User: The target is a bacterial endonuclease/exonuclease/phosphatase family protein.

Target sequence: MQQAIKVLSYNIHKGMNMGNRKWVLDNIRRLIRRAGADVVFLQEVAGDAGRKTDVSQFEYLADSVWQHYAYGKNAVYDAGHHGNAILSKFPFISWCNQDISTNRFEHRGVLHGVIANEANPEQECHLLCVHLNLLEAGRRKQLQRICRYVREQVPEGAGLILAGDMNDWLQNASRLLTGQLGLQEAFKVAKGRYARTFPAILPVLPLDRIYFRNCDLLHCERVSLVNEPQLSDHLPLLANFGYQE

Starting nanobody, numbered sequentially along its chain: EVQLVESGGGVVQPGGSLRLSCAASGFTHNPPAMYWYRQAAGIERELIASIDKSQITFYVDSVKGRFTISRDNSENTMYLQMNSLRAEDTGLYYCAAPTNPPLDEGVPEWYSYWGQGTLVTVSS

Modelled complex:
Amino acid sequence: MQQAIKVLSYNIHKGMNMGNRKWVLDNIRRLIRRAGADVVFLQEVAGDAGRKTDVSQFEYLADSVWQHYAYGKNAVYDAGHHGNAILSKFPFISWCNQDISTNRFEHRGVLHGVIANEANPEQECHLLCVHLNLLEAGRRKQLQRICRYVREQVPEGAGLILAGDMNDWLQNASRLLTGQLGLQEAFKVAKGRYARTFPAILPVLPLDRIYFRNCDLLHCERVSLVNEPQLSDHLPLLANFGYQE
Amino acid sequence: EVQLVESGGGVVQPGGSLRLSCAASGFTHNPPAMYWYRQAAGIERELIASIDKSQITFYVDSVKGRFTISRDNSENTMYLQMNSLRAEDTGLYYCAAPTNPPLDEGVPEWYSYWGQGTLVTVSS
């Protein structure tokens, strides 16, 4: 009986590292399969604008992993687009991509998925996948919009997991997320410090986060890529949560 | 004052068993989860098992099947039954539990309280 939810958060850098893109994506998919997470939050997932011969990255990554997925198309270019994705073992009750852009030139969204709480199917578990701006001023506005969105759209008693690339090298995001939403960060709770995830070869910046409320943190770890440092410039994060009733 | 007190450590031969206890006091509510960590000499602490208020458990692969975590919510006490002990299990065993988040401005980032540890030595 499944009594816990395992999540993975991974900024995959559009599958673009120093190596062959196909080889990189294949190895990212293998990593996702090995992790065995019930829900996978992906950032910087690339797609194709109108090319009929290409398979989207999230479809390729989901192959033989999970049949339920959501994709939030955020940035659009002549040759393609990129955004956030959520891969799920469980069907979505709903999903949407909420616009949190701070100007007309930077298109950012919060990908919001809703699944049933396995411990209590009458309740919902809310999943937010985020990828925030590099500059602090834009990031602060995005966090305020996320806080407002969550207060309006996520019931206070529902389980909530908010994960992704916060780009929070100044470490200010938790003040808003904790103060306004009551969210806790997995690595801060378990280990006393955020996980260092960037750059993957010599991690010094704690850019990637897993925030939660109304579920119990059981374990978290930063996935080591010692043998595969060329897959992404970010390291993946894993966490296990117990469902609350 | 929040306190976590471990007990039950000792010296045991390989293949032996020990039962560790962690008594928690001073929490306004039972902590949502409690953790056992292990630290071998010169190595960073590692989580080995955890349990929440609903008795949902987690084990790392190296102890799965040999260790059993349990929790008595009425006594606010956590246990670790360790069977089939190996030399690699030698180390300091720490109990940890997260704080309950308060509602105030400038809320500090949340963290776990830690006990002082109980020594387990598995020696042939």
């Amino acid at each position: 009986m499944q009594q816990a939810i395992k999540v993975l958060s991974y900024n995959i850098h559009k599958g673009m590292n120093m190596g062959n893109r196909k080889w990189v994506l294949d190895n990212i998919r293998r990593l996702i399969r090995r992790a065995g997470a019930d829900v996978v939050f992906l950032q910087e997932v690339a797609g194709d604008a109108g090319r009929k011969t290409d398979v989207s990255q999230f479809e390729y990554l989901a192959d033989s992993v999970w049949q339920h997925y959501a994709y939030g198309k955020n940035a659009v270019y002549d040759a393609g687009h990129h955004g956030n994705a959520i891969l799920s073992k469980f069907p979505f009750i709903s999903w949407c991509n909420q616009d949190i852009s701070t100007n007309r030139f930077e298109h950012r969204g919060v990908l919001h998925g809703v699944i049933a709480n396995e411990a209590n199917p009458e309740q919902e578990c809310h999943l937010l996948c985020v990828h925030l701006n590099l500059l602090e001023a834009g990031r602060r506005k995005q966090l305020q919009r996320i806080c407002r969105y969550v207060r309006e759209q996520v019931p206070e008693g529902a389980g909530l997991i908010l994960a992704g690339d916060m780009n929070d090298w100044l470490q200010n995001a938790s003040r808003l997320l904790t103060g306004q939403l009551g969210l806790q960060e997995a690595f801060k709770v378990a280990k006393g410090r955020y996980a260092r995830t960037f750059p993957a070869i010599l991690p010094v910046l704690p850019l990637d986060r897993i925030y939660f409320r109304n579920c119990d943190l059981l374990h978290c770890e930063r996935v080591s890529l010692v043998n595969e440092p060329q897959l992404s410039d970010h390291l993946p994060l894993l966490a296990n949560f117990g469902y609350q009733e | 004052e929040v306190q976590l007190v471990e007990s039950g450590g000792g010296v045991v031969q390989p293949g032996g068993s020990l039962r560790l206890s962690c008594a928690a006091s001073g929490f306004t509510h039972n902590p949502p989860a409690m953790y056992w960590y292990r630290q071998a000499a010169g190595i960073e602490r590692e989580l080995i098992a955890s349990i929440d208020k609903s008795q949902i458990t987690f084990y790392v692969d190296s102890v799965k099947g040999r260790f059993t975590i349990s929790r008595d919510n009425s006594e606010n006490t956590m246990y670790l039954q360790m069977n089939s002990l190996r030399a690699e299990d030698t180390g300091l065993y720490y109990c940890a539990a997260p704080t309950n988040p308060p509602l105030d401005e400038g809320v500090p980032e949340w963290y776990s309280y830690w006990g002082q540890g109980t020594l387990v030595t598995v020696s042939s």

Advisor: Every structure and binding outcome here is a computational prediction, and none comes from an assay.

User: Is the nanobody's Pro98→Trp variant a poorer binder than the starting design?

Advisor: Yes, it is predicted to be far poorer. Pro98, in CDR3, rests against the target's Val189, while the variant has no reliable bound structure. The bulky indole may not fit in this setting, so proline stays.

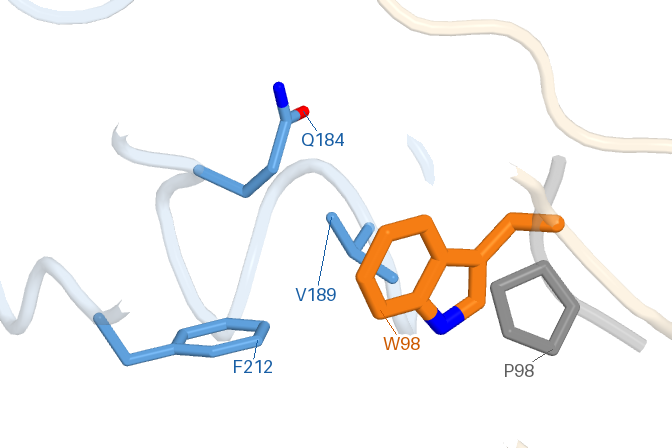
Pro98→Trp, with the old side chain gray, the new one orange, and target residues Gln184, Val189 and Phe212 blue. Here and below, any dashes link polar atoms that lie close in one sampled model; the description keeps to bonds found in a majority of the models.

User: How would you describe the impact of Glu109→Gln?

Advisor: Negative, the predictions say, so it is dropped. Glu109 in CDR3 lies against the target's Lys188 and hydrogen-bonds to its Tyr194. The variant cannot be placed reliably, but losing a negative charge beside lysine is a plausible cost.

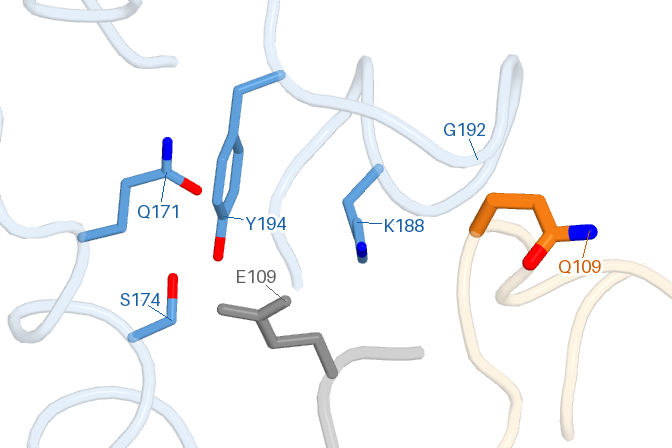
Glu109→Gln overlaid on the earlier pose, with target residues including Lys188 and Tyr194.

User: Should I worry about combining Ile56→Tyr, Phe58→Tyr and Trp110→His?

Advisor: Yes, binding is predicted to worsen sharply, and none is kept. In CDR2, Ile56 touches the target's Gln3 and Gly242, and Phe58 its His219 and Asn240. In CDR3, Trp110 meets the target's Gln184. With no dependable pose for the variant, the blame cannot be divided.

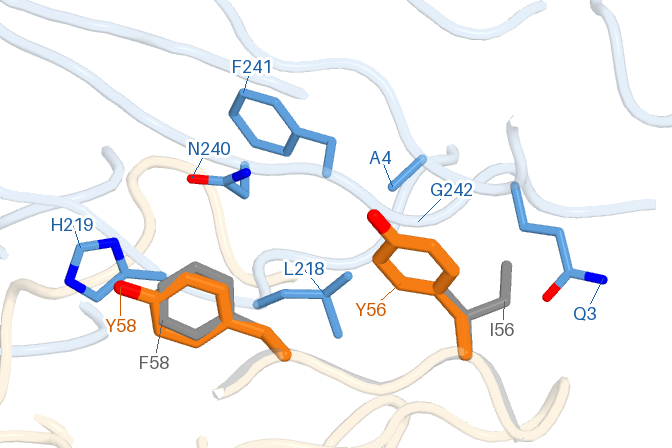
Ile56→Tyr and Phe58→Tyr overlaid on the earlier pose, with target residues Gln3, His219, Asn240 and Gly242.

User: Should Asp104→Tyr be avoided?

Advisor: No, it boosts predicted binding and gives the best design so far. Neither side chain at this CDR3 position keeps in touch with the target, so contacts don't explain the gain.

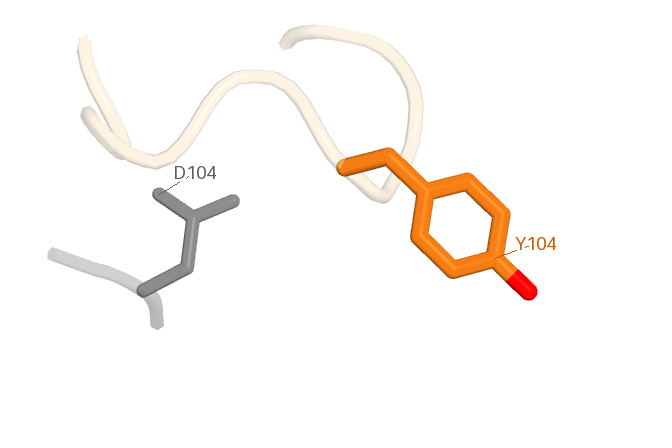
Asp104→Tyr, with the old binder overlaid on the new pose and no target residue close enough to draw.

User: Does binding survive Pro98→Trp, Leu103→Arg and Ser112→Leu intact?

Advisor: No, it is expected to weaken greatly, so these CDR3 swaps are discarded. Beforehand, Pro98 touches the target's Val189, Ser112 hydrogen-bonds to that residue's backbone, and Leu103 has no lasting contact. The variant's placement is uncertain. Trp98 could be enough to explain the loss, given the first step.

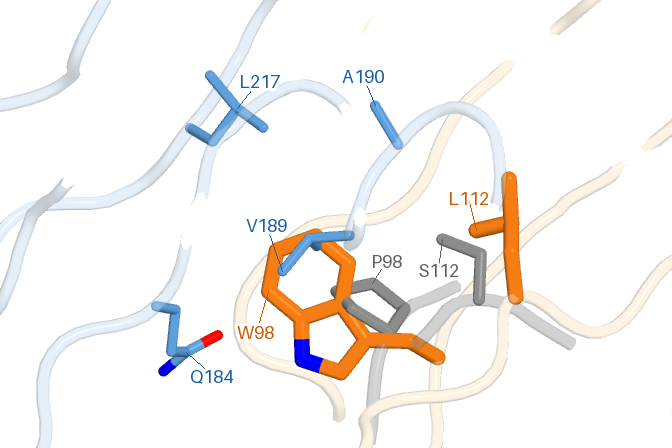
Ser112→Leu and Pro98→Trp, with target residues Gln184, Val189, Ala190 and Leu217.

User: After Pro32→Leu, how well does the nanobody bind?

Advisor: Much less well, as modelled, so Pro32 stays. This CDR1 proline only grazes the target's Asp216, yet no trustworthy pose emerges with leucine. Its rigid ring may hold the loop in shape.

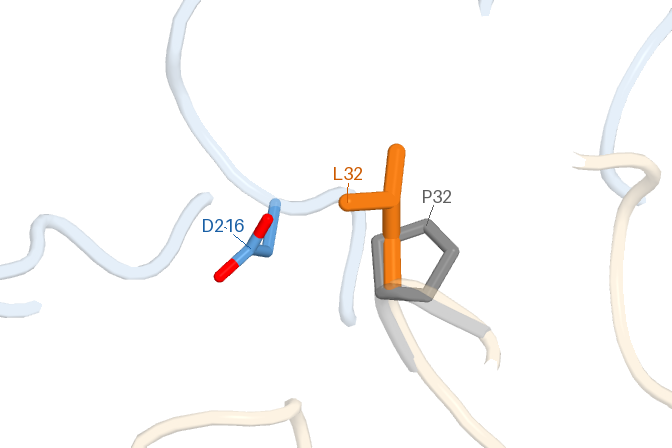
Pro32→Leu overlaid on the earlier pose, with target residue Asp216.

User: With Tyr104 now present, is the Pro98→Trp variant a poorer binder than the best design so far?

Advisor: Yes, far poorer by prediction, and it is set aside. Replacing the proline that sits against the target's Val189 again leaves no reliable pose, so Tyr104 does not rescue this swap.

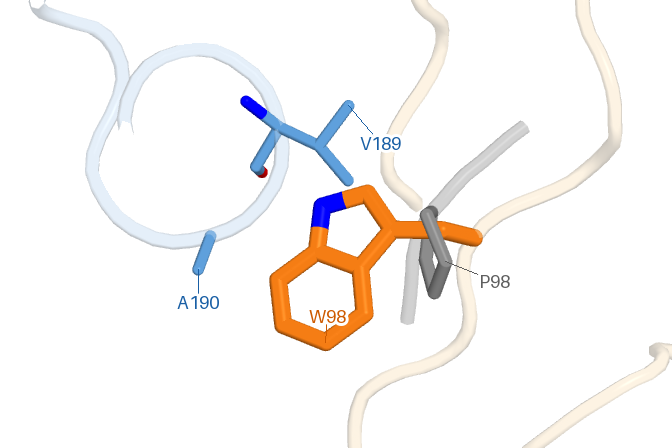
Pro98→Trp, with target residues Val189 and Ala190.

User: What is the impact of Ala33→Val together with Pro98→Trp?

Advisor: Positive, as computed, and both carry forward. In CDR1, Ala33 only brushes the target's Leu217, whereas Val33 sits against its Asp216. Trp98 contacts the target's Val189 and Ala190 and hydrogen-bonds to the Val189 backbone. The binder's Trp110 gains contact with target Val189 and Phe212, although its Asp52 leaves target Leu218 and its Glu109 leaves target Lys188 and Tyr194.

Only Val33 separates this variant from the previous one, so it is what makes tryptophan acceptable, perhaps by adjusting how the loops sit. Its effect without Trp98 is unknown.

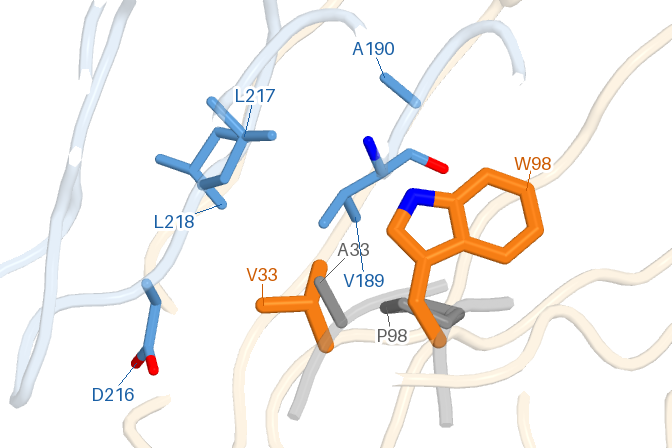
Pro98→Trp and Ala33→Val, with target residues Val189, Ala190, Asp216 and Leu217.

User: Should I worry about combining Asp52→Ser, Ser54→Asn and Trp110→Pro?

Advisor: No, they are predicted to enhance binding, and all are kept. In CDR2, Ser52 retains Asp52's contact with the target's Asp216 without the like charge. Asn54 trades a backbone hydrogen bond to the target's Gln2 for a light touch on its Tyr243, Gln244 and Glu245.

Pro110 still meets the target's Gln184 and Val189, but loses its contact with target Phe212 and its backbone hydrogen bond to Gln184. The binder's Pro108 also loses its bond to Gln184. Trp98 now reaches Gln184 and Phe212, giving up target Ala190 and the bond to Val189. Relieved repulsion and a better-seated indole are plausible reasons, but no swap is isolated.

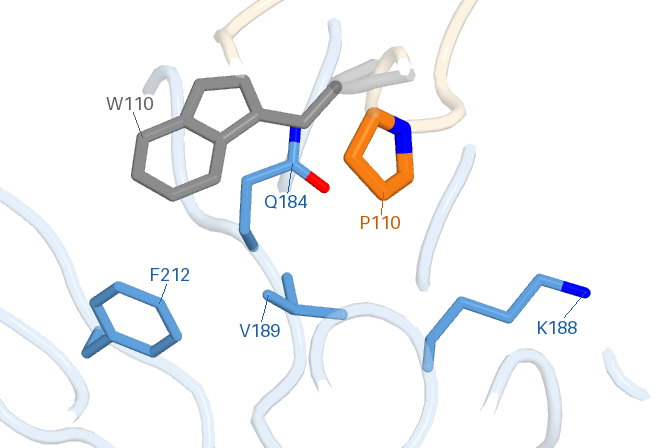
Trp110→Pro, with target residues Gln184, Lys188, Val189 and Phe212.

User: Should Val33→Met be avoided?

Advisor: Yes, predicted binding drops steeply, so valine stays. Methionine keeps valine's contact with the target's Asp216 and adds its Leu217 and Leu218, while the binder's Pro110 loses target Gln184. Despite touching more, the longer chain may unsettle the fit.

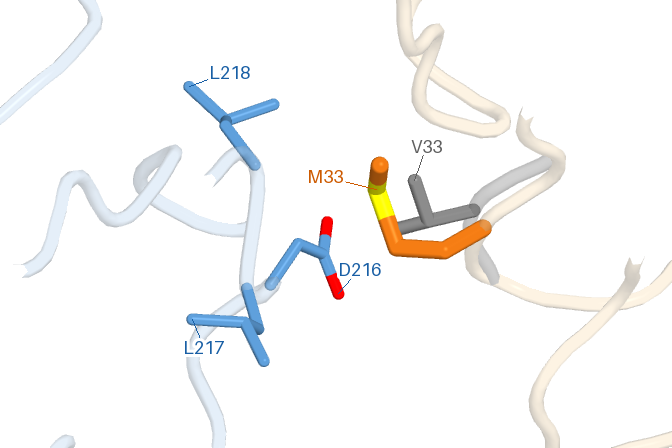
Val33→Met, with target residues Asp216, Leu217 and Leu218.

User: Does binding survive Leu103→Lys, Pro108→Glu and Pro110→Gln intact?

Advisor: No, modelled binding weakens greatly, and the set is dropped. Lys103 forms a salt bridge with the target's Glu156, where leucine only skims the surface. But the pose shifts: Glu108 loses proline's hold on target Arg175 and Thr178 and merely grazes Lys188, while Gln110 loses target Gln184 and Val189. The individual effects cannot be separated.

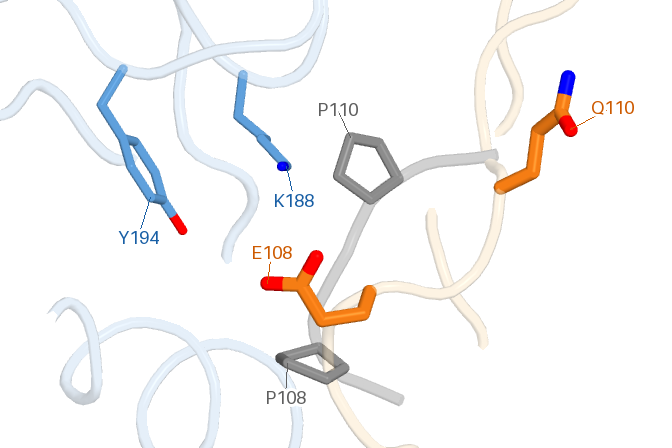
Pro108→Glu and Pro110→Gln, with the old binder overlaid on the new pose and target residues Lys188 and Tyr194.

User: After Pro110→Asp, how well does it bind?

Advisor: About as well as before, by prediction, so Pro110 remains. Aspartate gives up the target's Gln184 and Val189, and the pose shifts. New contacts may compensate: the binder's Thr99 backbone hydrogen-bonds to target Gln184, and its Pro101 meets target Thr178 and Gly182.

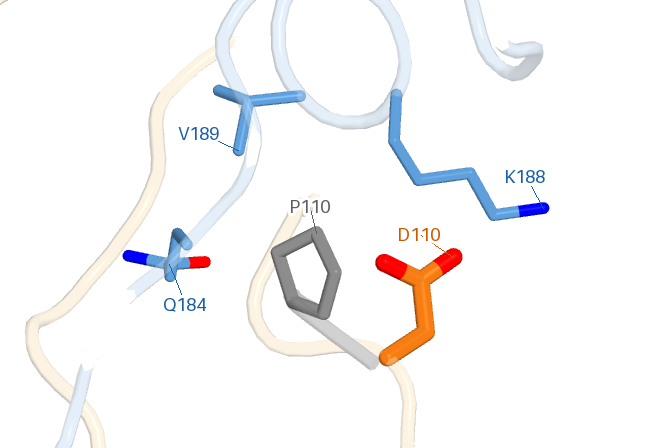
Pro110→Asp, with target residues Gln184, Lys188 and Val189.

User: Is the Pro101→Arg variant a poorer binder than the best design so far?

Advisor: No, it is predicted to be roughly equivalent, and it is not adopted. Pro101 in CDR3 hardly reaches the target's Gln184, and arginine finds no steady partner, so little seems to be at stake.

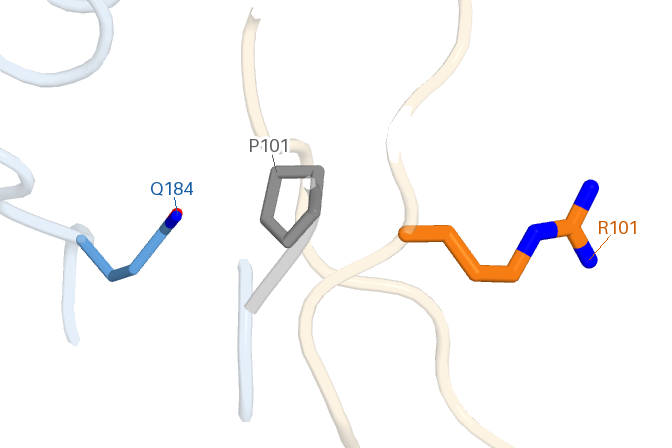
Pro101→Arg, with target residue Gln184.

User: How would you describe the impact of Ile56→Val, Phe58→Tyr and Pro110→Gln?

Advisor: Strongly negative in the predictions, so none carries forward. The shorter Val56 keeps the target's Gln3 but loses its Gly242. Tyr58 gains a hydrogen bond to target His219 but loses Leu218, and Gln110 lacks proline's contacts. Since Asp110 is tolerated, the CDR2 swaps are suspects, though unproven.

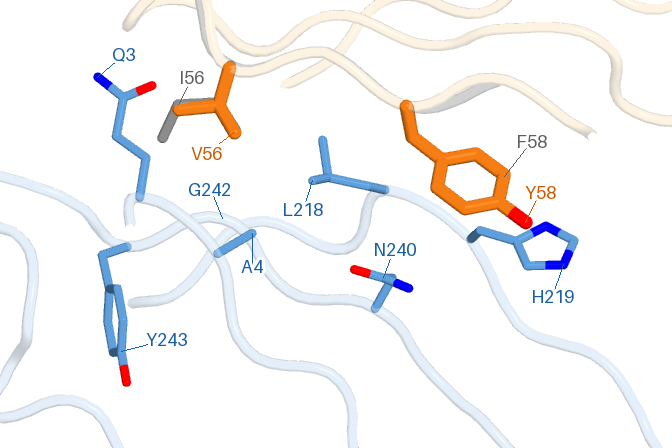
Ile56→Val and Phe58→Tyr, with target residues Gln3, Leu218, His219 and Gly242.

User: Should I worry about Pro108→Asp?

Advisor: No, it is expected to enhance binding, and it is kept. Proline lies against the target's Arg175 and Thr178, with a backbone hydrogen bond to the latter. Aspartate instead meets Ser174 and Arg175 on that helix, where its charge may suit the arginine. The earlier Glu108 is acidic too, but it is longer, comes with other swaps and sits elsewhere.

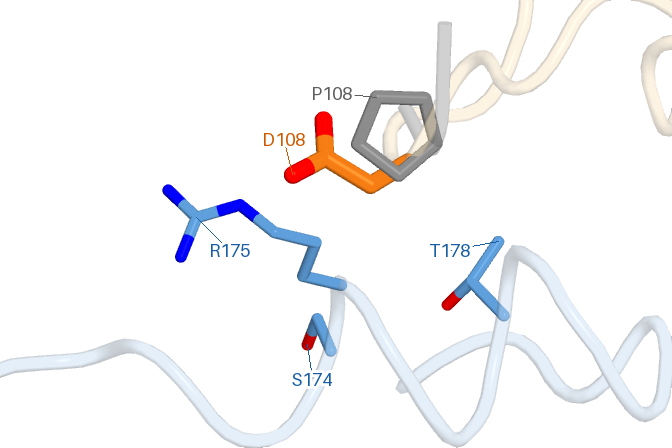
Pro108→Asp, with target residues Ser174, Arg175 and Thr178.

User: Should the combination of Gln55→Ser, Ile56→Val and Ser112→Leu be avoided?

Advisor: Yes, computed binding drops, so it is left out. Position 55 in CDR2 has no lasting contact either way, and Val56 again loses the target's Gly242. Leu112 reaches target Ala190, where serine has no steady partner, but the binder's Asn100 loses its hydrogen bond to target Gln184, and Pro110 its contact there. No single cause is established.

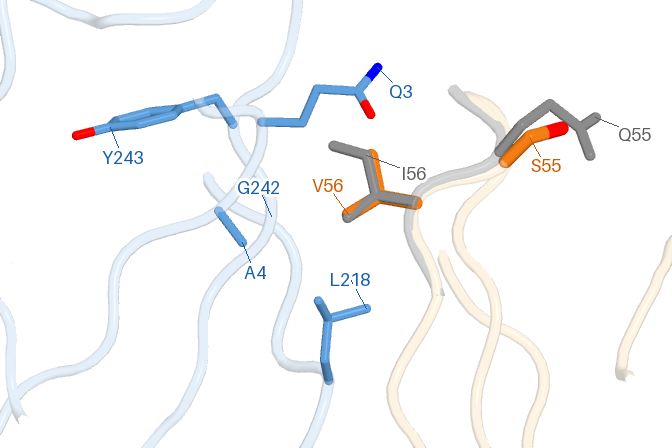
Ile56→Val and Gln55→Ser, with target residues Gln3, Gly242 and Tyr243.

User: Which design is best overall?

Advisor: The one carrying Ala33→Val, Asp52→Ser, Ser54→Asn, Pro98→Trp, Asp104→Tyr, Pro108→Asp and Trp110→Pro. It is predicted to bind far better than the start, with a confidently modelled interface.

Final sequence: EVQLVESGGGVVQPGGSLRLSCAASGFTHNPPVMYWYRQAAGIERELIASISKNQITFYVDSVKGRFTISRDNSENTMYLQMNSLRAEDTGLYYCAAWTNPPLYEGVDEPYSYWGQGTLVTVSS

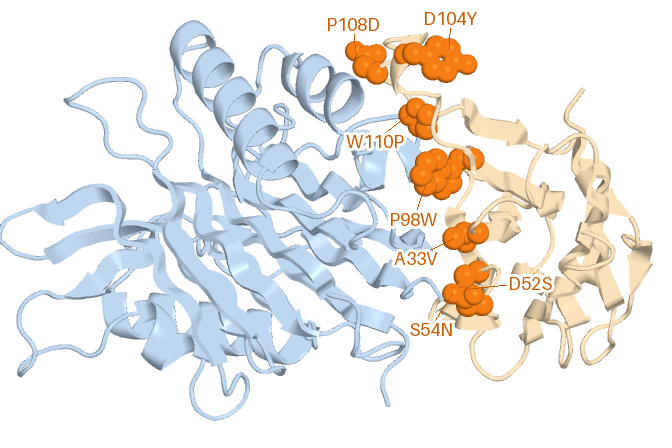
The final complex, with the target pale blue, the binder pale orange and side chains that differ from the start as orange spheres.

User: What does this target want from a binder?

Advisor: The predictions favor hydrogen bonds to the target's backbone, from the binder's Tyr35, Tyr37, Ser50 and Asn54 to target Leu217, Ala190, Leu218 and Tyr243, respectively. Nonpolar Leu47, Ile56 and Phe58 cover the target's strands around His219 and Gly242, while compact, uncharged Val33 and Ser52 face its Asp216.

In CDR3, they favor a large aromatic, Trp98, against the target's Gln184, Val189 and Phe212, with the binder's Asn100 and the more replaceable Pro110 also meeting Gln184. Acidic Glu44, Asp108 and Glu109 complement the target's Arg193, Arg175 and Lys188. The binder's Tyr104 helps for reasons unknown.

They argue against Trp98 without Val33, methionine at 33, leucine at 32 and neutralizing Glu109. Less certainly, because those swaps come only in groups, they also disfavor an acid at 52 and replacing Ile56 or Phe58.